Engineer: The target is a Bacillaceae transcriptional regulator with an XRE-family HTH domain: MKPNPQLLFELGNQFKRHRIHQGATQKKIADKANIEVSYLSDIERGLKNPTYDVLVRISRALGTTFFTISKAVEDEVFHNDKRK

The starting antibody Fv, numbered sequentially along its heavy (H:) and light (L:) chains, is: VH: QVQLTESGPGLVAPSQSLSITCTVSGFSRTIFFVHWVRQPPGKGLEWLVVIDFLGKTYYNSALKSRLSISKDNSKSQVFLKMNSLQTDDTAMYYCARRLTMQYWGQGTTLTVSS VL: DIELTQSPATLSVTPGDSVSLSCRASQSIYSFLHWYQQKSHESPRLLIKYATRSLSGIPSRFSGSGSGTDFTLSINSVETEDFGMYFCQQNLGLTTTFGGGTKLEIK

Folding the sequences together gives this model.
Amino acid sequence: MKPNPQLLFELGNQFKRHRIHQGATQKKIADKANIEVSYLSDIERGLKNPTYDVLVRISRALGTTFFTISKAVEDEVFHNDKRK
Amino acid sequence: QVQLTESGPGLVAPSQSLSITCTVSGFSRTIFFVHWVRQPPGKGLEWLVVIDFLGKTYYNSALKSRLSISKDNSKSQVFLKMNSLQTDDTAMYYCARRLTMQYWGQGTTLTVSS
Amino acid sequence: DIELTQSPATLSVTPGDSVSLSCRASQSIYSFLHWYQQKSHESPRLLIKYATRSLSGIPSRFSGSGSGTDFTLSINSVETEDFGMYFCQQNLGLTTTFGGGTKLEIK
């Protein structure tokens, strides 16, 4: 199965929104997450499909959880609350 | 289908408090990203506040001291309170859902008048 | 404090004209810019999210462009149902703001 581009786009958006809200640089967050700053930049632009471990480390570096990030991503990309 | 419905008092005297309710149907019991937005007559949209699924809240900084938002997931309701109403708080009040506000209620009018 | 400035305040056109509505941000908001339509006595309707991404069911005559600080909503061949208010909105970070709006009216 190919990576879902809408999912990766919104994932990157959520990481960027949380980082900018706290006034943090990409370098600060990448250092805390023990990843390269260029890799975080690519993730924020939706160009990478990170492993679960990397997703958790970035979320923790942002002072949140991947549970919170993933719920926001799914709410925007999928209609998990659909009713008919 | 997804629906949001606002309900509120309509007319309120100055210095009193506003309490309005957004009822969300067509979603699961866990409410996520519900905004309050107001629009004075003949004017533009002003964002007030958002609440997320964990109950964390983010406010318009200019109005934060007068606003509070809460929710009851079991009733699919979101509550907005605003204290110390003035005549320039007269507006249509909307609730809207999702990060990019795809779903809107029809709004409820608040008039603040003696 | 990200401000959004929409111009012009009012745009008078004849059906069939093509128009562009401007939204300018006080600092870069990347592509975190969304466009709404509001017809008289109606709630706002989301048209375009993330500057360029049309929602399902939005007529193809609507398109969005721009990034950074300068954004445009284009309407190719305005129809009578398109008259009303148009708002831009930014959500960079966890709060949001709206622009002041552009009124699209019949000439």
């Amino acid at each position: 199965m190919k990576p879902n581009p809408q999912l990766l786009f919104e994932l990157g958006n959520q990481f960027k929104r949380h980082r900018i809200h706290q006034g943090a640089t990409q370098k600060k967050i990448a250092d805390k997450a023990n990843i390269e700053v260029s890799y975080l930049s690519d993730i924020e632009r939706g160009l990478k499909n990170p492993t679960y471990d990397v997703l958790v480390r970035i979320s923790r570096a942002l002072g949140t959880t991947f549970f919170t990030i993933s719920k926001a991503v799914e709410d925007e990309v999928f209609h998990n609350d659909k009713r008919k | 289908q997804v629906q949001l419905t606002e309900s509120g008092p309509g007319l309120v005297a100055p210095s009193q408090s506003l309490s309005i309710t957004c009822t969300v149907s067509g979603f699961s019991r866990t409410i996520f990203f519900v905004h309050w937005v107001r629009q004075p007559p003949g004017k533009g949209l002003e964002w007030l506040v958002v609440i997320d699924f964990l109950g964390k809240t983010y406010y318009n900084s200019a109005l934060k001291s007068r606003l509070s938002i809460s929710k009851d997931n079991s009733k699919s309701q979101v509550f907005l309170k605003m204290n110390s109403l003035q005549t320039d708080d007269t507006a249509m009040y909307y609730c809207a859902r999702r990060l990019t506000m795809q779903y809107w209620g029809q709004g409820t009018t608040l008039t603040v008048s003696s | 404090d990200i401000e959004l400035t929409q111009s012009p305040a009012t745009l008078s056109v004849t059906p069939g004209d093509s128009v562009s509505l401007s939204c300018r941000a006080s600092q870069s908001i990347y592509s975190f810019l969304h466009w709404y339509q509001q017809k008289s006595h109606e709630s706002p309707r989301l048209l375009i999210k993330y500057a360029t991404r049309s929602l399902s069911g939005i007529p193809s005559r609507f398109s969005g462009s721009g990034s950074g600080t300068d954004f445009t909503l284009s309407i190719n061949s305005v129809e009578t149902e398109d008259f009303g208010m148009y708002f831009c909105q930014q959500n960079l970070g966890l709060t949001t703001t709206f622009g002041g709006g552009t009124k699209l009216e019949i000439k």

Analyst: Every structure and binding outcome here is a computed prediction, not a measurement.

Engineer: Assuming the H:L54G mutant were built, would it beat the starting design at binding?

Analyst: Most likely, yes. H:Leu54 in CDR-H2 only grazes target Thr68, and glycine makes no lasting contact. H:Phe53 leaves Thr68, while L:Tyr50 gains packing against target Glu10. These contacts don't clearly explain the predicted gain. This mutant becomes the parent.

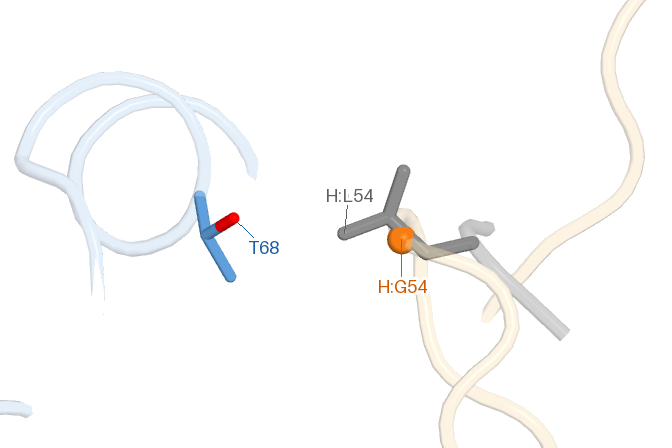
H:L54G beside target Thr68, with the old side chain gray, the new residue orange and target residues blue. In every panel, a dashed line is a polar contact in that particular model; only those that persist from model to model count as bonds in the text.

Engineer: Any binding penalty from H:L99M?

Analyst: None predicted, and no bonus either, so the parent stays. In CDR-H3, methionine loses leucine's backbone hydrogen bond to target Glu76 but still rests against it, and also reaches Gln14 and Ala72. The exchange may simply balance out.

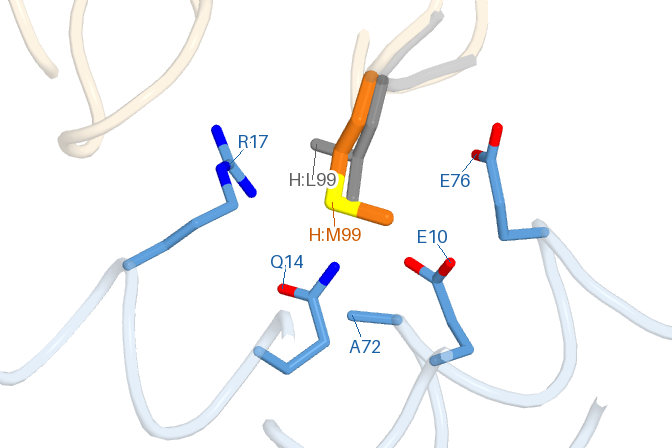
H:L99M among target Glu10, Gln14, Arg17, Ala72 and Glu76.

Engineer: Is binding preserved, improved or reduced following H:Y58Q + L:G93W?

Analyst: Preserved, in the prediction, and the parent stays. Glutamine in CDR-H2 gives up tyrosine's contact with target His21. Tryptophan in CDR-L3 loses glycine's backbone hydrogen bond to target Arg17, but lies against Arg17, His18 and His21, hydrogen bonding to the last. The binder shifts, and L:Lys49 loses its salt bridge to target Glu76. Gains appear to offset losses.

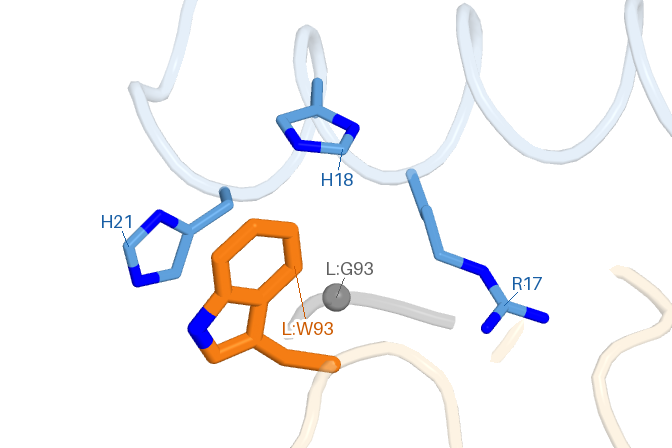
L:G93W with target Arg17, His18 and His21.

Engineer: Pick the word for binding with L:G93Y: stronger or weaker?

Analyst: Neither; it is modelled as about equal and isn't kept. Tyrosine trades the backbone bond to target Arg17 for packing on His21. Meanwhile H:Tyr58 leaves His21 and L:Leu94 leaves Arg17 and His18, so the ring seems to displace as much as it adds.

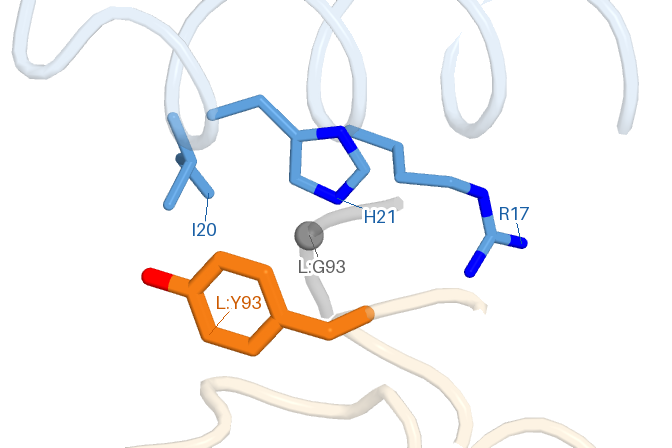
L:G93Y with target Arg17, Ile20 and His21.

Engineer: Is H:F27R + H:T100Y a worse binder than the parent?

Analyst: Yes, it is predicted to bind worse, and is dropped. In CDR-H1, arginine loses phenylalanine's faint contact with target Asp75. In CDR-H3, tyrosine still packs and hydrogen bonds with target Glu76, but lacks threonine's backbone bond to it. L:Tyr50 also stops packing against target Glu10. Either substitution could be responsible.

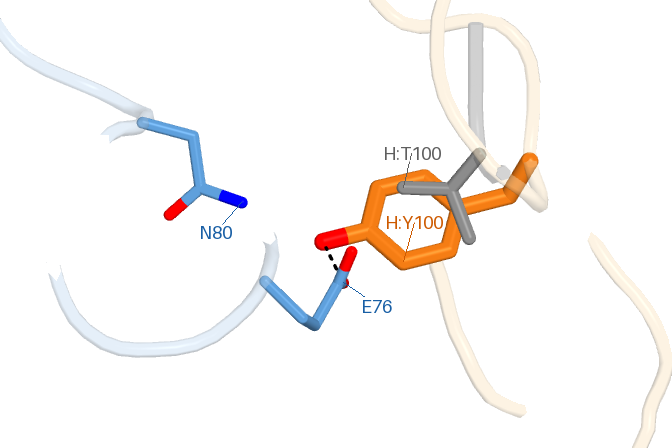
H:T100Y near target Glu76 and Asn80.

Engineer: If H:F32S + L:Y30H were built, would it outbind the parent?

Analyst: Probably not; it is expected to fall short, so the parent stays. H:Phe32 in CDR-H1 lies against target Lys71 and Asp75; serine keeps the first contact and hydrogen bonds to Asp75. In CDR-L1, histidine retains tyrosine's packing on target Lys16 and adds a hydrogen bond. Such bonds compete with water, which may be why they don't pay here.

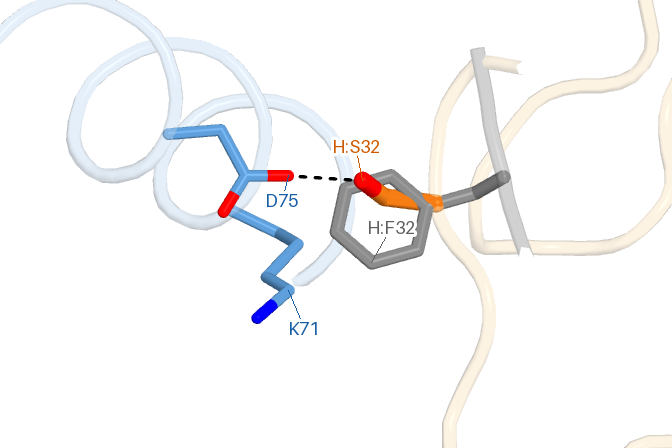
H:F32S beside target Lys71 and Asp75.

Engineer: Does L:Y50S + L:G93L carry a binding penalty?

Analyst: Yes, a large predicted one, and it is discarded. L:Tyr50 in CDR-L2 covers target Phe9, Glu10 and Asn13 and hydrogen bonds to Glu10; serine reaches only Phe9. L:Leu93 loses the backbone bond to target Arg17 and merely brushes His21. The binder shifts, and H:Tyr58 and L:Leu94 lose packing. Other bulky residues are tolerated at L:93, so I suspect the missing tyrosine, though it isn't changed alone.

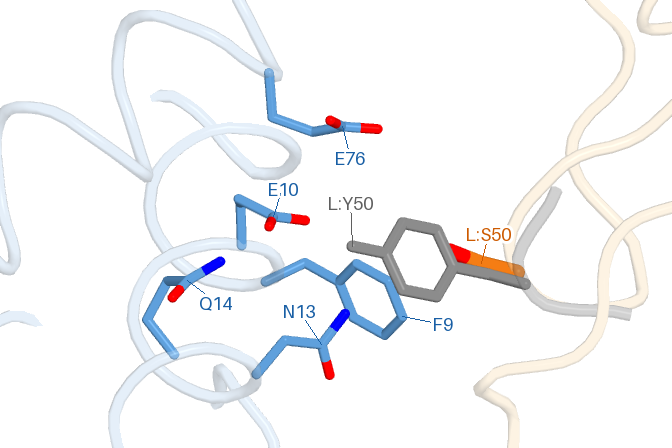
L:Y50S with target Phe9, Glu10, Asn13, Gln14 and Glu76.

Engineer: Does L:F32R preserve, improve or reduce binding?

Analyst: It sharply reduces predicted binding, so the parent stays. L:Phe32 in CDR-L1 spans target Asn13, Lys16 and Arg17, whereas arginine packs and hydrogen bonds only with Asn13. A ring can lie along the hydrocarbon stems of lysine and arginine, while another positive charge is probably repelled.

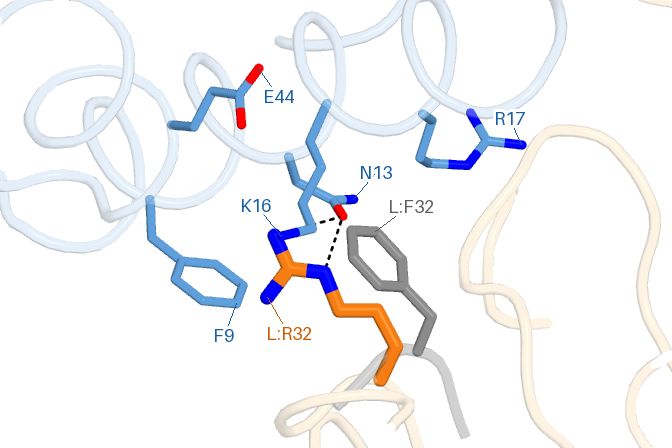
L:F32R with target Phe9, Asn13, Lys16, Arg17 and Glu44.

Engineer: Which word fits binding with H:F33W + H:T100S, stronger or weaker?

Analyst: Stronger, as computed, and this is the new parent. Tryptophan in CDR-H1 keeps phenylalanine's contact with target Ala72 but not Asp75. Serine keeps threonine's hydrogen bonds to target Glu76 without the packing. Elsewhere, H:Leu99 settles against target Gln14 and Ala72, and H:Phe53 regains Thr68. The benefit may come from better-seated neighbours, but neither substitution can be credited alone.

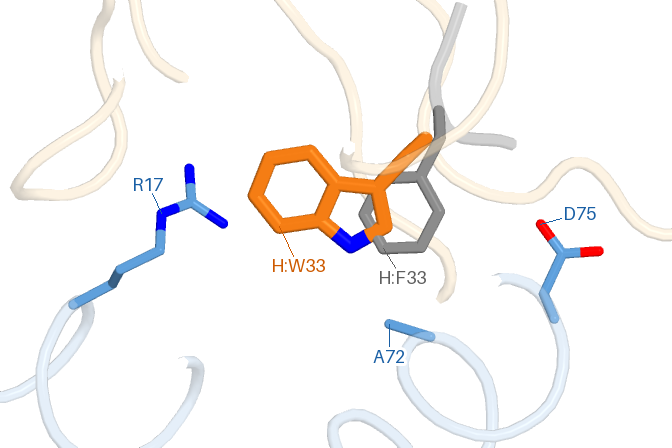
H:F33W near target Arg17, Ala72 and Asp75.

Engineer: Is the antibody a worse binder after L:L92F?

Analyst: Yes, far worse by prediction, and the parent stays. L:Leu92 in CDR-L3 rests on target Ile20. With phenylalanine, the antibody can't be placed reliably on the target. The rigid ring may not fit, but there are no trustworthy new contacts to confirm that.

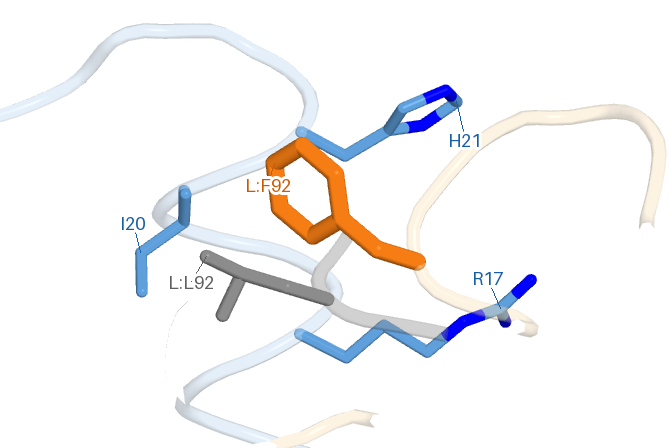
L:L92F with target Arg17, Ile20 and His21.

Engineer: Supposing H:D52R + L:F32A were made, would it beat the parent?

Analyst: Probably not; it is predicted to fall far short, and is dropped. In the parent, H:Asp52 in CDR-H2 just skims target Thr68, while L:Phe32 covers Asn13, Lys16 and Arg17. The mutant has no dependable bound structure. Removing the ring is a plausible cause, though the charge reversal may contribute.

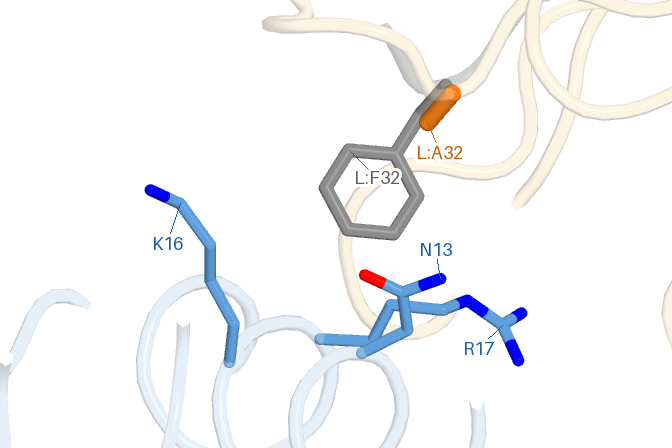
L:F32A laid onto the parent's pose, beside target Asn13, Lys16 and Arg17.

Engineer: Any cost to binding from L:Y30F?

Analyst: None expected, and no gain, so tyrosine stays. Both rings lean on target Lys16, suggesting that the hydroxyl adds little.

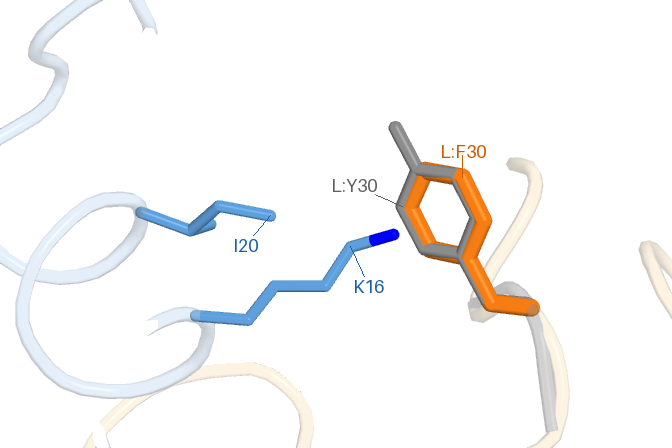
L:Y30F near target Lys16 and Ile20.

Engineer: After H:G54N + H:Q102R, is binding preserved, improved or reduced?

Analyst: Reduced, as modelled, so neither is kept. Asparagine hydrogen bonds to target Thr68, which glycine hardly reaches. Arginine in CDR-H3 brushes target Asn80 and Arg83, where glutamine has no stable contact. H:Leu99 loses its packing on target Gln14 and Ala72. That loss, or repulsion near Arg83, may outweigh the new bond.

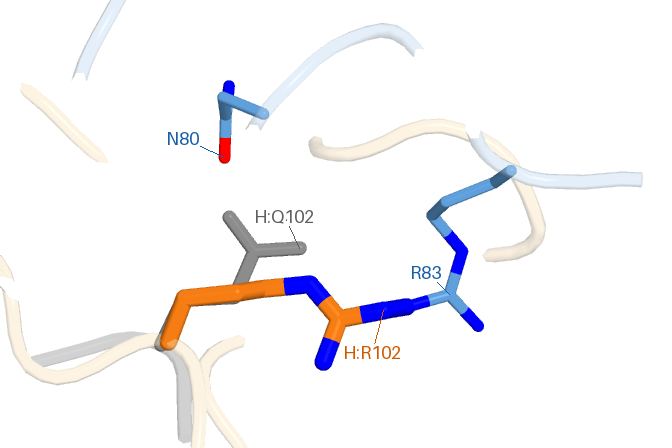
H:Q102R near target Asn80 and Arg83.

Engineer: Stronger or weaker binding for L:F32N + L:G93P?

Analyst: Weaker, the prediction says, and the parent stays. Asparagine replaces the ring's packing with hydrogen bonds to target Asn13 and Arg17. Proline contacts target His21 but loses glycine's backbone bond to Arg17. The L:Lys49 salt bridge and some H:Leu99 packing also go. Polar contacts seem a poor replacement for the ring, though proline may share the blame.

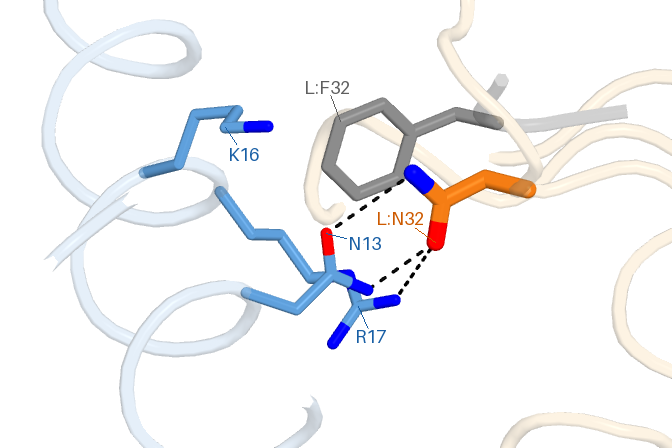
L:F32N with target Asn13, Lys16 and Arg17.

Engineer: Does H:L99I make a worse binder than the parent?

Analyst: No, its computed binding is about the same, and leucine stays. Isoleucine stops packing against target Glu76 but keeps the backbone bond to it and the contacts with Gln14 and Ala72. As with methionine, a similarly sized hydrophobic residue seems to serve.

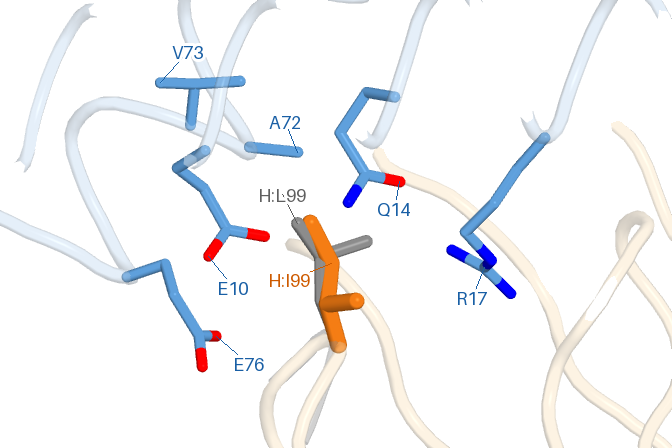
H:L99I among target Glu10, Gln14, Arg17, Ala72, Val73 and Glu76.

Engineer: Would H:G26K, if built, bind better than the parent?

Analyst: Probably not; they are predicted to be even, so it isn't kept. Neither residue at this CDR-H1 position holds a contact with the target.

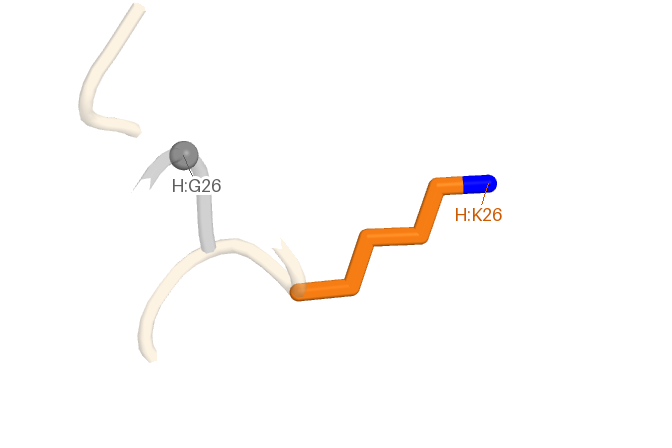
H:G26K with the parent laid onto the new pose, and no target residue close enough to draw.

Engineer: Is there a binding penalty for L:F32A + L:G93L?

Analyst: Yes, a heavy one in the model, and the parent stays. Alanine loses the ring's contacts with target Asn13, Lys16 and Arg17. Leucine gives up the backbone bond to Arg17 and only grazes target Ile20. H:Phe53 and H:Leu99 lose packing too, suggesting that the disturbance spreads across the interface.

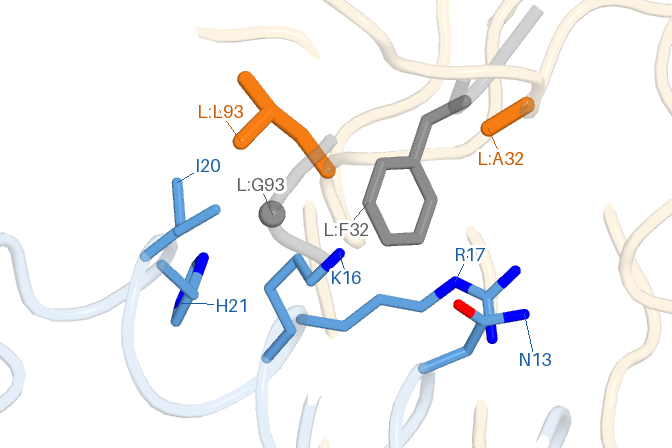
L:F32A + L:G93L with target Asn13, Lys16, Arg17, Ile20 and His21.

Engineer: Is binding preserved, improved or reduced with H:F32S + L:Y30D?

Analyst: Improved, by prediction, and both are carried forward. Aspartate replaces tyrosine's packing on target Lys16 with a salt bridge. Serine only brushes target Lys71, Ala72 and Asp75, giving up the ring's packing, and H:Arg97 loses its salt bridge to Asp75. However, H:Val2 and H:Phe27 now meet target Lys82, and H:Gly26 bonds backbone to backbone with Arg83. The same serine fares worse alongside L:His30, which points to the aspartate, but the parents differ, so that remains an inference.

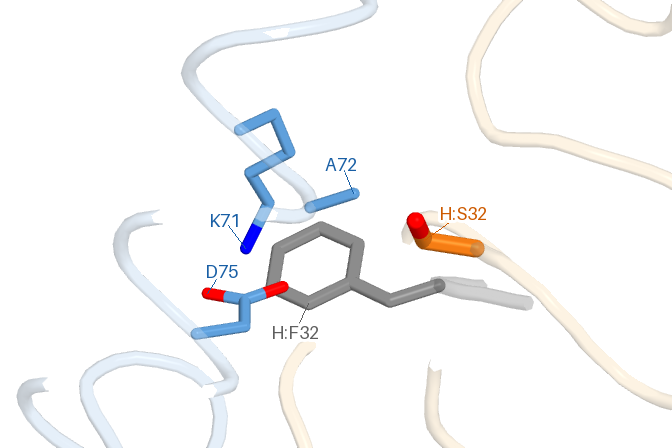
H:F32S beside target Lys71, Ala72 and Asp75.

Engineer: Which design comes out best overall?

Analyst: The one carrying H:F32S + H:F33W + H:L54G + H:T100S + L:Y30D. It has a confidently modelled interface and is predicted to bind far better than the start: VH: QVQLTESGPGLVAPSQSLSITCTVSGFSRTISWVHWVRQPPGKGLEWLVVIDFGGKTYYNSALKSRLSISKDNSKSQVFLKMNSLQTDDTAMYYCARRLSMQYWGQGTTLTVSS VL: DIELTQSPATLSVTPGDSVSLSCRASQSIDSFLHWYQQKSHESPRLLIKYATRSLSGIPSRFSGSGSGTDFTLSINSVETEDFGMYFCQQNLGLTTTFGGGTKLEIK

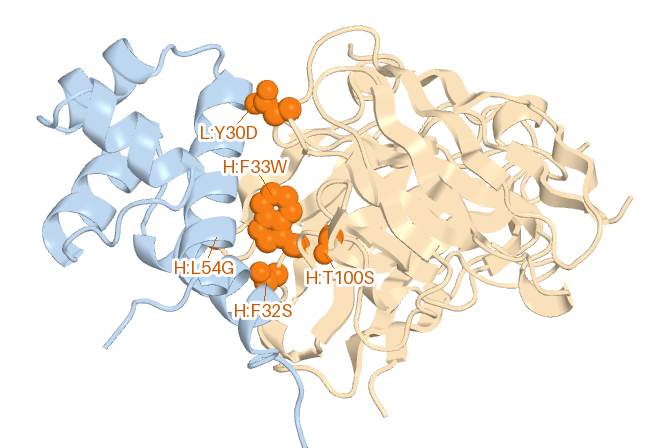
The final complex, with the target pale blue, the binder pale orange and side chains that differ from the start as orange spheres.

Engineer: What does this target want from a binder?

Analyst: Along the target's helical stretch from Phe9 to His21, the predictions favor aromatic rings at L:32 and probably L:50, and leucine at L:92 against Ile20. Aspartate at L:30 appears to suit target Lys16. Glycine suffices at L:93, where its backbone bonds to target Arg17 and no mutant with a larger residue gains.

Around target Ala72 and Glu76, they favor a medium-sized hydrophobic residue at H:99 and, as a pair, tryptophan at H:33 with a small hydrogen-bonding serine at H:100. Glycine is preferred at H:54, beside the H:Phe53 ring on target Phe67, Thr68 and Lys71. The best model also pairs L:Lys49 with target Glu76, and H:Arg97 and H:Arg98 with Asp81, though no substitution tests these.

The predictions argue against positive charge or a small side chain at L:32, phenylalanine at L:92, and counting on an extra hydrogen bond to repay lost packing.